# Editing a nanobody against a Massilia DUF3293 protein

The target was a DUF3293 domain-containing protein from unclassified Massilia, possibly a single domain of it.

Target sequence: MDTAIPPETVAAYLAADFIVDADPSFVMHIGQRCDAIAALGASCCAFITACNPLGEPADAAINEQRQAAFAQTLTERGLTYRTGAGCDPKEEWPCEPSFLILDLPLAEAKTMGQTLKQNAIVWCGADLVPQLILLR

Starting nanobody, numbered sequentially along the chain: DVQLVESGGGLVQPGGSLRLSCAASESISSGDVMAWYRQGPGEQRELVAVIFGGGSTYYADSVKGRFTISRDNAKNMVYLLMSNLRPEDTAVYYCNRGAYGPWGQGTQVTVSS

Predicted complex (target, then binder):
Amino acid sequence: MDTAIPPETVAAYLAADFIVDADPSFVMHIGQRCDAIAALGASCCAFITACNPLGEPADAAINEQRQAAFAQTLTERGLTYRTGAGCDPKEEWPCEPSFLILDLPLAEAKTMGQTLKQNAIVWCGADLVPQLILLR
Amino acid sequence: DVQLVESGGGLVQPGGSLRLSCAASESISSGDVMAWYRQGPGEQRELVAVIFGGGSTYYADSVKGRFTISRDNAKNMVYLLMSNLRPEDTAVYYCNRGAYGPWGQGTQVTVSS
Repeated sequence: MDTAIPPETVAAYLAADFIVDADPSFVMHIGQRCDAIAALGASCCAFITACNPLGEPADAAINEQRQAAFAQTLTERGLTYRTGAGCDPKEEWPCEPSFLILDLPLAEAKTMGQTLKQNAIVWCGADLVPQLILLR
Repeated sequence: DVQLVESGGGLVQPGGSLRLSCAASESISSGDVMAWYRQGPGEQRELVAVIFGGGSTYYADSVKGRFTISRDNAKNMVYLLMSNLRPEDTAVYYCNRGAYGPWGQGTQVTVSS
């Protein structure tokens, strides 16, 4: 599959832990069924960050501003979300604060990620298997 | 411009315990994701533990069952309680707000007989 995203970046995404703030917290892994998602009562969900557009480290204060604006957008649209973090436990890559957005259909999730200039998002449908969706 | 200052490190024997502290210069909100990382001699920094504003946690496999992360938002503090320490836990420990940065100077933990 052709993508403008560097192969090492795609590999990092595929290996990452997508941690969701819940009681108890749980971790999504790409391609692995995650039964914990079912307890959220949603028909689908998307894991999206506003941090580090295009996968390039951005200034920390700007990342915080981007996430705050993103949260505001979600609230204004009436979307239910949980706090999350995308983490690579084997790298010095800092965890990226993220949101798990409930009941966001794939087409809308892709549009949202593209607007935030993200390389990829994670989306999960009724099969409870999180998928990496490349946007470039 | 939040600054994070780690403390509580030191020399401890294998099997011992330490509690690390991370003091934030400004309020850390319930929405902030806080984490502890560590960097051993000649190694890359690695994630140790994560805590969300609601108190839920995540641990790397290497420390699960031995380390406990906690936070006190009223005091702008994050803690890492380390138990049953092993020589391979020797590292500089950093707390971090993830992609909101920055990295501080860290606190050294040395596990040696």

Every structure and binding effect described here was computed rather than measured.

## Design 1: p.Tyr100Val

The predicted consequence of p.Tyr100Val in CDR3 was greatly weakened binding relative to the starting design, the first incumbent. The tyrosine had rested against target Asn63, Glu64, Gln67 and Pro97. With valine, no reliable pose emerged. A branched, wholly nonpolar side chain may have suited this largely polar patch poorly.

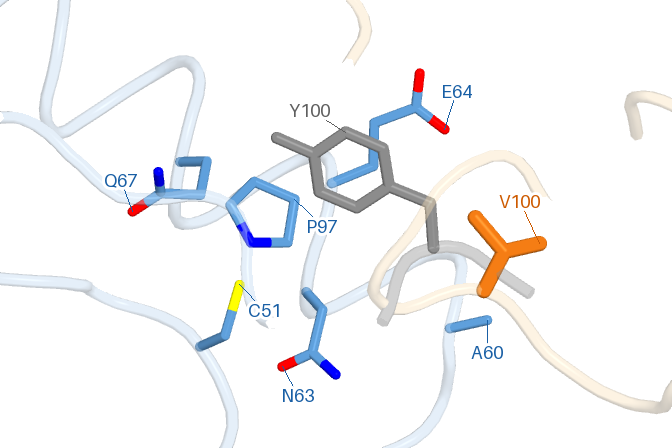
The p.Tyr100Val variant is laid onto the earlier pose near target Asn63, Glu64, Gln67 and Pro97, with the old side chain gray, the new one orange and target residues blue. Here and below, any dashes link polar atoms that lie close in one sampled model; only those that persist from model to model count as bonds in the text.

## Design 2: p.Tyr100His

As a result of p.Tyr100His, predicted affinity was lost. Histidine touched target Ala60 and hydrogen-bonded to Glu64, but gave up tyrosine's packing, while binder Ala99 left target Cys51. The new bond apparently did not repay these losses.

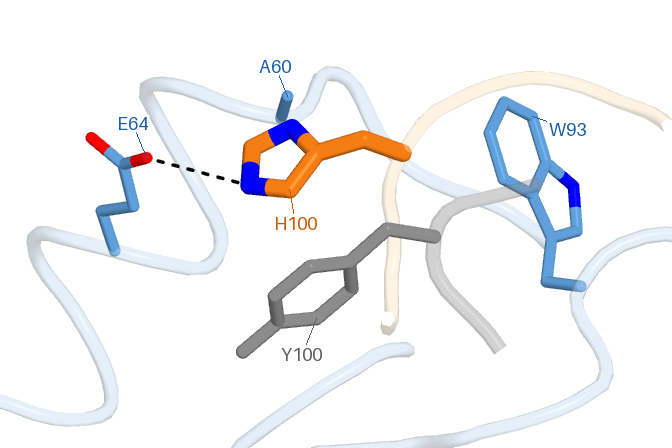
The p.Tyr100His edit is shown near target Ala60, Glu64 and Trp93, with the old binder laid onto the new pose.

## Design 3: p.Tyr58Phe

The p.Tyr58Phe variant showed essentially unchanged predicted binding. Removing the hydroxyl from this CDR2 residue eliminated a hydrogen bond to target Asp17, but the ring still lay against Ile19 and Val27. This suggested that the hydrophobic packing mattered more than the bond. The incumbent stayed.

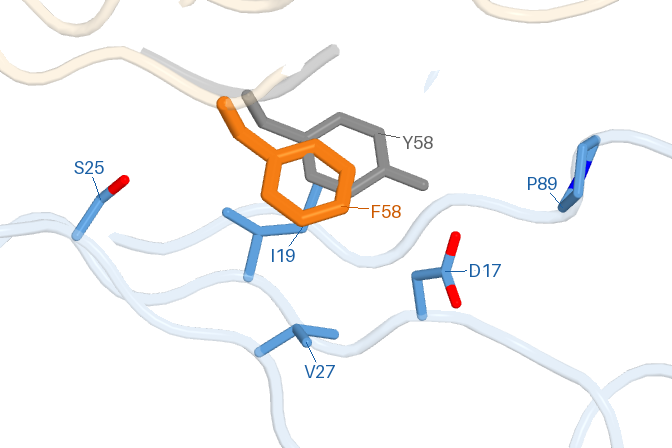
The p.Tyr58Phe edit is shown with target Asp17, Ile19 and Val27.

## Design 4: p.Gly98Leu

With p.Gly98Leu in CDR3, binding was expected to fall far below the incumbent's. Glycine had only grazed target Pro94 and Cys95, and the variant had no dependable pose. Leucine may have crowded the loop or disfavored a backbone shape that glycine allowed.

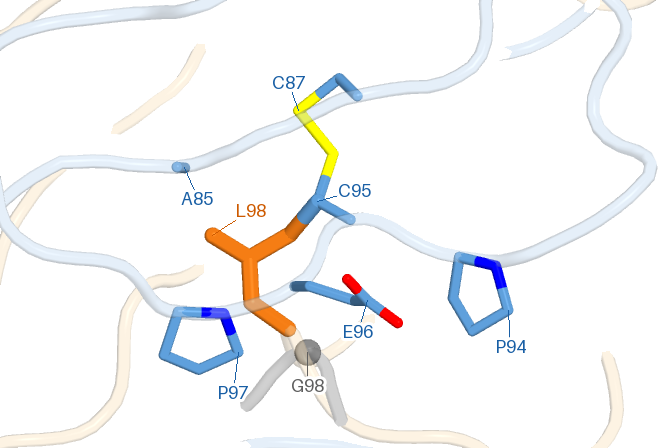
The p.Gly98Leu edit is shown with target Pro94, Cys95 and Glu96.

## Design 5: p.Ala99Ser

The computed verdict on p.Ala99Ser was a probable loss of affinity. This CDR3 alanine had nestled against target Cys51 and Glu96, its backbone hydrogen-bonding to Asn63 and Cys95. Serine kept only the Cys95 bond, the pose shifted, and framework Tyr37 lost its own bond to the target Cys95 backbone. The site seemed to have little room for an added hydroxyl.

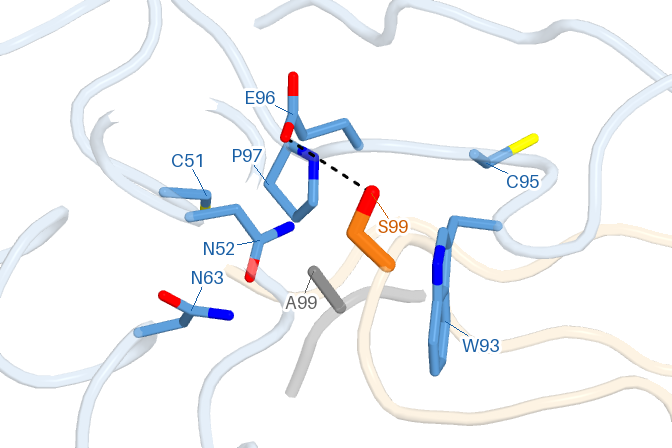
The p.Ala99Ser edit is shown with target Cys51, Asn63, Cys95 and Glu96.

## Design 6: p.Thr57Gln and p.Ala99Thr

Together, p.Thr57Gln and p.Ala99Thr greatly weakened predicted binding. In CDR2, position 57 lost its backbone hydrogen bond to target Ser25. Threonine at 99 touched target Ala60 and Pro97 but lacked alanine's backbone bonds. Either edit could have been responsible, since both positions lost hydrogen bonding.

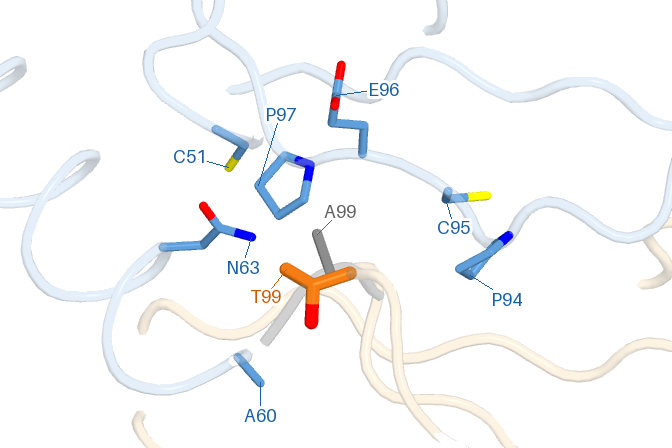
The p.Ala99Thr edit is shown with target Ala60, Asn63, Cys95 and Pro97.

## Design 7: p.Tyr58Ile and p.Ala99Thr

As a result of p.Tyr58Ile and p.Ala99Thr, much predicted affinity was lost. No credible pose remained to explain why. The pair removed the ring that had covered target Ile19 and Val27 and again enlarged binder residue 99, and the two effects could not be separated.

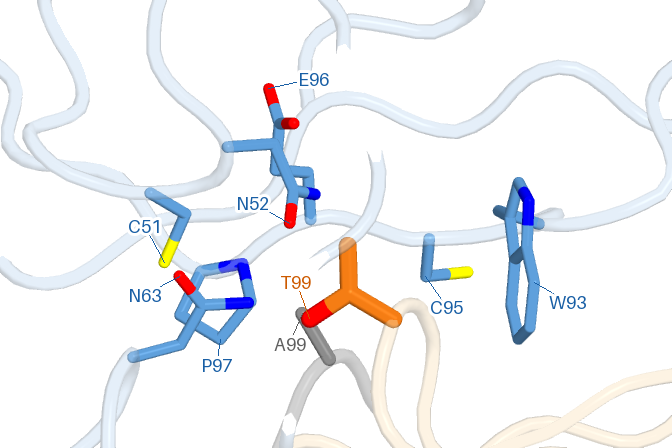
The p.Ala99Thr edit is shown with target Cys51, Asn63 and Cys95.

## Design 8: p.Gly31Ser

The p.Gly31Ser variant showed better predicted binding and became the incumbent. This CDR1 glycine had merely brushed target Thr83, whereas serine hydrogen-bonded to Glu64. Binder Asp32 moved away from the like charge of that glutamate to rest on target Thr83, and binder Val33 gained packing against target Ala85 and Pro97. A hydroxyl was plausibly a better neighbor for the carboxylate than another acid. The gain came despite the loss of binder Tyr58's bond to target Asp17.

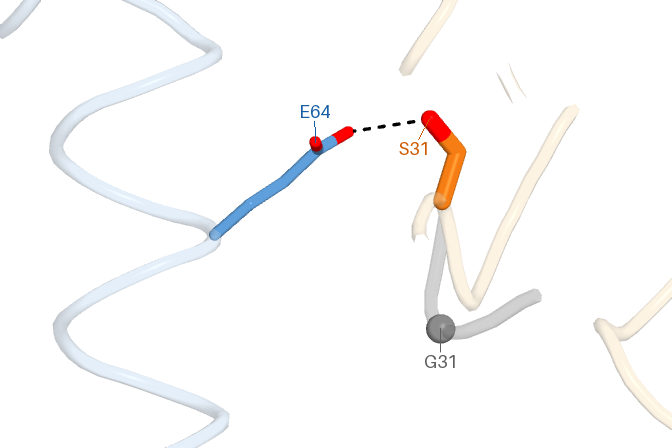
The p.Gly31Ser edit is shown with target Glu64, with the old binder laid onto the new pose.

## Design 9: p.Gly54Ser and p.Tyr100Asn

With p.Gly54Ser and p.Tyr100Asn, binding was expected to rise above the incumbent's, and both edits were carried forward. In CDR2, serine formed a hydrogen bond to target Asp21 where glycine had made no lasting contact. Binder Tyr100, which by then lay against target Pro57 and Trp93, gave way to an asparagine only lightly touching Ala60 and Pro94. The new bond was a plausible benefit, but neither edit was tested alone.

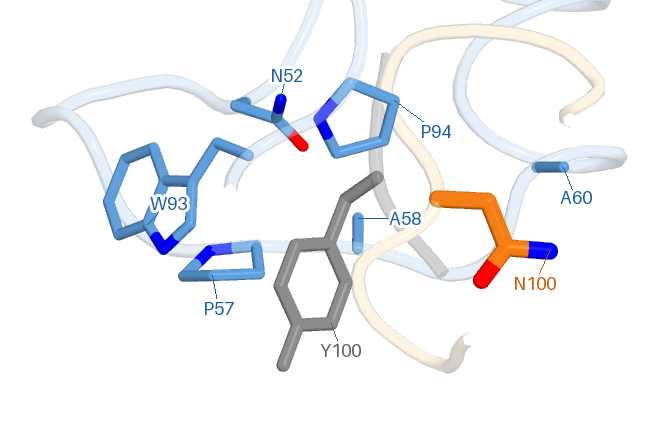
The p.Tyr100Asn edit is shown with target Pro57, Ala60, Trp93 and Pro94.

## Design 10: p.Ser30Ile

For p.Ser30Ile, the prediction pointed to a loss of affinity. This CDR1 serine had hydrogen-bonded to target Glu64, which isoleucine's side chain could not do. Binder Ser31 also lost its bond to that glutamate, while Asp32 and Val33 left target Thr83 and Ala85, respectively. Ser30 thus appeared to help position the whole loop.

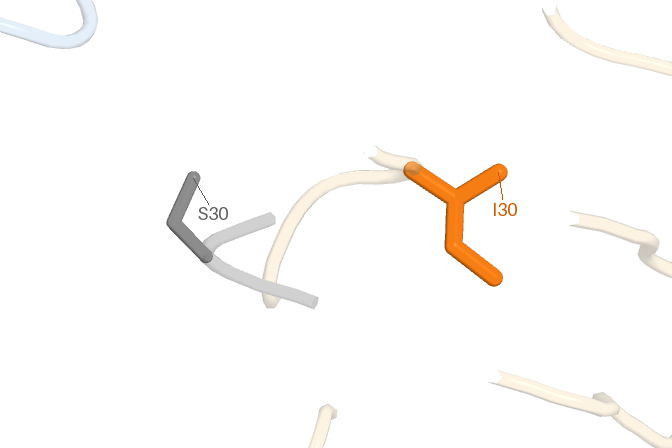
The p.Ser30Ile edit is shown with the old binder laid onto the new pose and no target residue close enough to draw.

## Design 11: p.Tyr58Leu and p.Asn100Tyr

The predicted consequence of p.Tyr58Leu and p.Asn100Tyr was much weaker binding. Leucine touched target Ile19 and Ser25 but missed Val27, and binder Thr57 lost its backbone bond to target Ser25. The restored tyrosine lay against target Asn52, Pro57 and Trp93. Since earlier incumbents had carried Tyr100, suspicion fell mainly on the missing ring at 58, though this remained an inference.

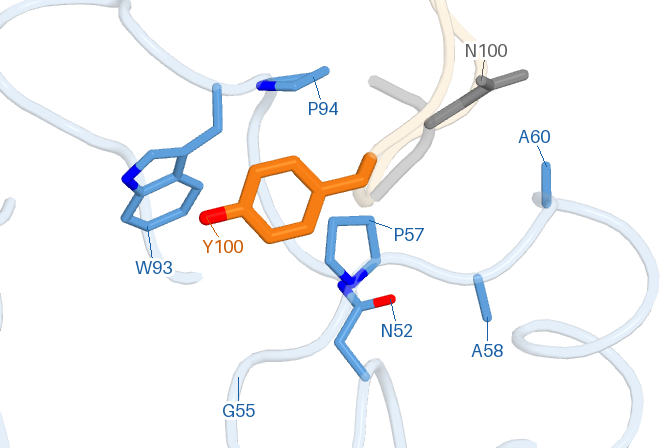
The p.Asn100Tyr edit is shown with target Asn52, Pro57 and Trp93.

## Design 12: p.Phe52Leu and p.Tyr58Val

As a result of p.Phe52Leu and p.Tyr58Val, predicted affinity dropped sharply. In CDR2, Phe52 had spanned target Ile19, Val20, Asp21, Thr83, Gly84 and Ala85, but leucine reached only Asp21. Valine at 58 kept target Ile19 and lost Val27. The smaller aliphatic side chains apparently could not cover the target's strands as the flat rings had.

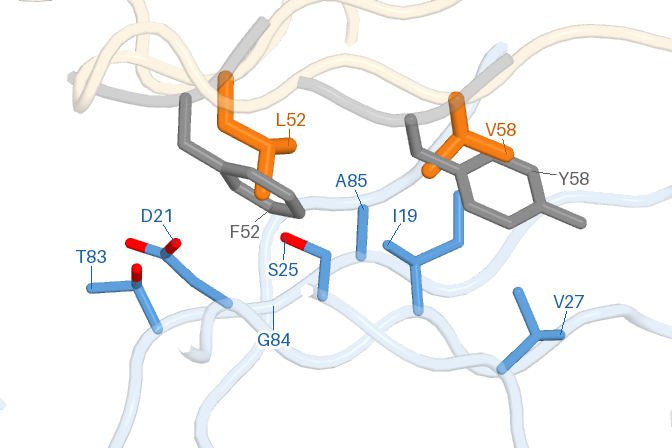
The p.Phe52Leu and p.Tyr58Val edits are shown with target Ile19, Asp21, Val27, Thr83, Gly84 and Ala85.

## Design 13: p.Phe52Ile and p.Ser56Met

The variant with p.Phe52Ile and p.Ser56Met showed far poorer predicted binding. It could not be placed reliably on the target. The edits removed both the broad ring at 52 and a CDR2 hydroxyl that had bonded to target Asp21, so either loss might have contributed.

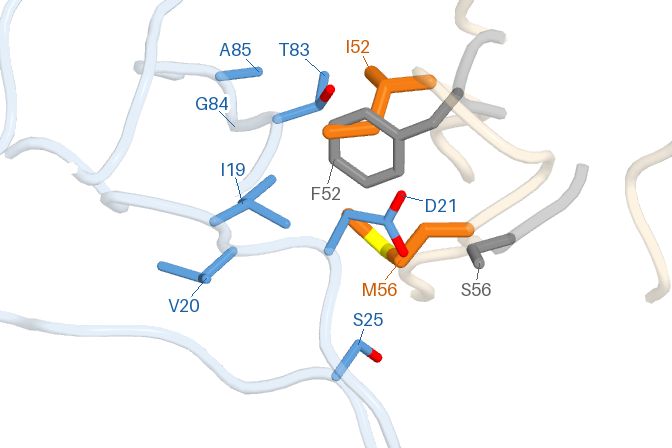
The p.Phe52Ile and p.Ser56Met edits are shown with target Ile19, Val20, Asp21 and Thr83.

## Design 14: p.Ala99Gly and p.Gly101Ala

With p.Ala99Gly and p.Gly101Ala in CDR3, binding was expected to increase, and this design became the incumbent. Glycine gave up alanine's packing against target Cys51, Asn63 and Pro97 but kept the backbone bonds to Asn63 and Cys95. Alanine at 101 only skimmed target Ala60 and Pro94. The contacts did not explain the gain, and neither edit could be credited separately.

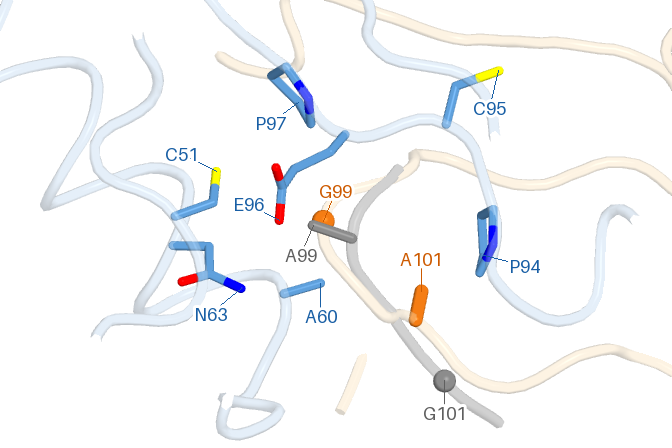
The p.Ala99Gly and p.Gly101Ala edits are shown with target Cys51, Ala60, Asn63, Pro94 and Cys95.

## Design 15: p.Ser54Ala and p.Tyr58Pro

The computed verdict on p.Ser54Ala and p.Tyr58Pro was a probable large loss of affinity. Alanine lacked the hydroxyl that had bonded to target Asp21. Proline kept target Ile19 and Ser25 but lost Val27, and its constrained backbone may have helped break binder Thr57's bond to target Ser25. Binder Asn100 also lost a bond to the target Ala58 backbone. Each edit's share was unresolved.

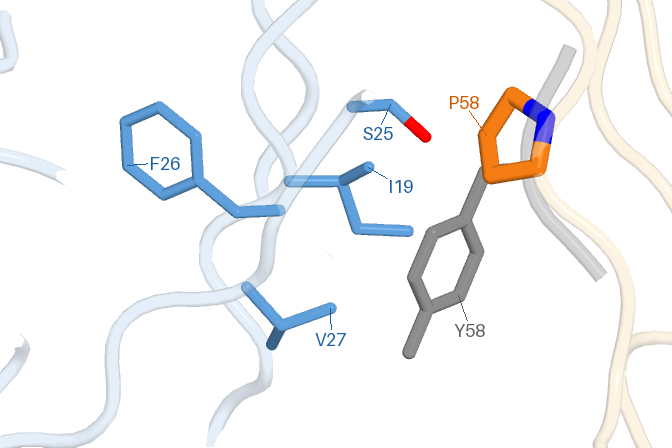
The p.Tyr58Pro edit is shown with target Ile19, Ser25 and Val27.

## The overall best design

Design 14 finished as the incumbent, carrying p.Gly31Ser, p.Gly54Ser, p.Ala99Gly, p.Tyr100Asn and p.Gly101Ala. Its predicted binding was far better than the starting design's, and its interface was modelled with confidence.

Final sequence: DVQLVESGGGLVQPGGSLRLSCAASESISSSDVMAWYRQGPGEQRELVAVIFGSGSTYYADSVKGRFTISRDNAKNMVYLLMSNLRPEDTAVYYCNRGGNAPWGQGTQVTVSS

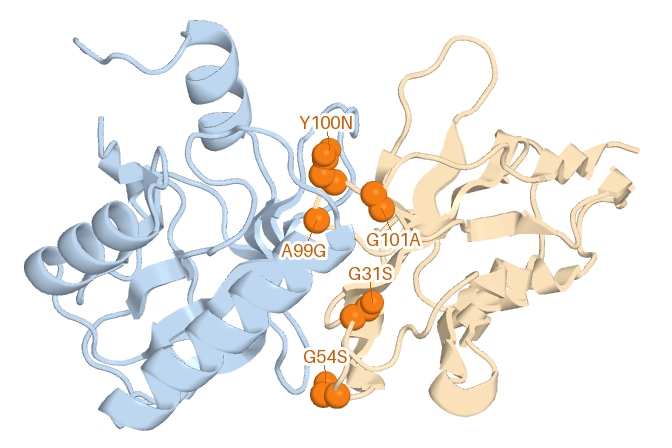
The final complex is shown with the target pale blue, the binder pale orange and the side chains that differ from the start as orange spheres.

## What the predictions favored

The predictions favored aromatic rings at binder positions 52 and 58, covering the target's strands around Ile19, Val27 and Thr83. Phenylalanine served as well as tyrosine at 58. Every design that lost either ring fared far worse, although each carried a second edit.

They also favored small hydroxyl side chains facing the target's acids: binder Ser30 and Ser31 at Glu64, and Ser54 and Ser56 at Asp21. Binder Arg97 added a salt bridge to target Glu64, while framework Tyr37, Leu47 and Trp103 packed along target Glu91 to Cys95. These residues were never varied.

In CDR3, the preference was for glycine at 98 and glycine or alanine at 99, whose backbone bonded to target Asn63 and Cys95. Position 100 was less clear: tyrosine outperformed valine and histidine, and asparagine advanced only alongside another edit. The predictions argued against bulk at 98 or 99, nonpolar replacements for the acid-facing serines, and an acidic side chain beside target Glu64.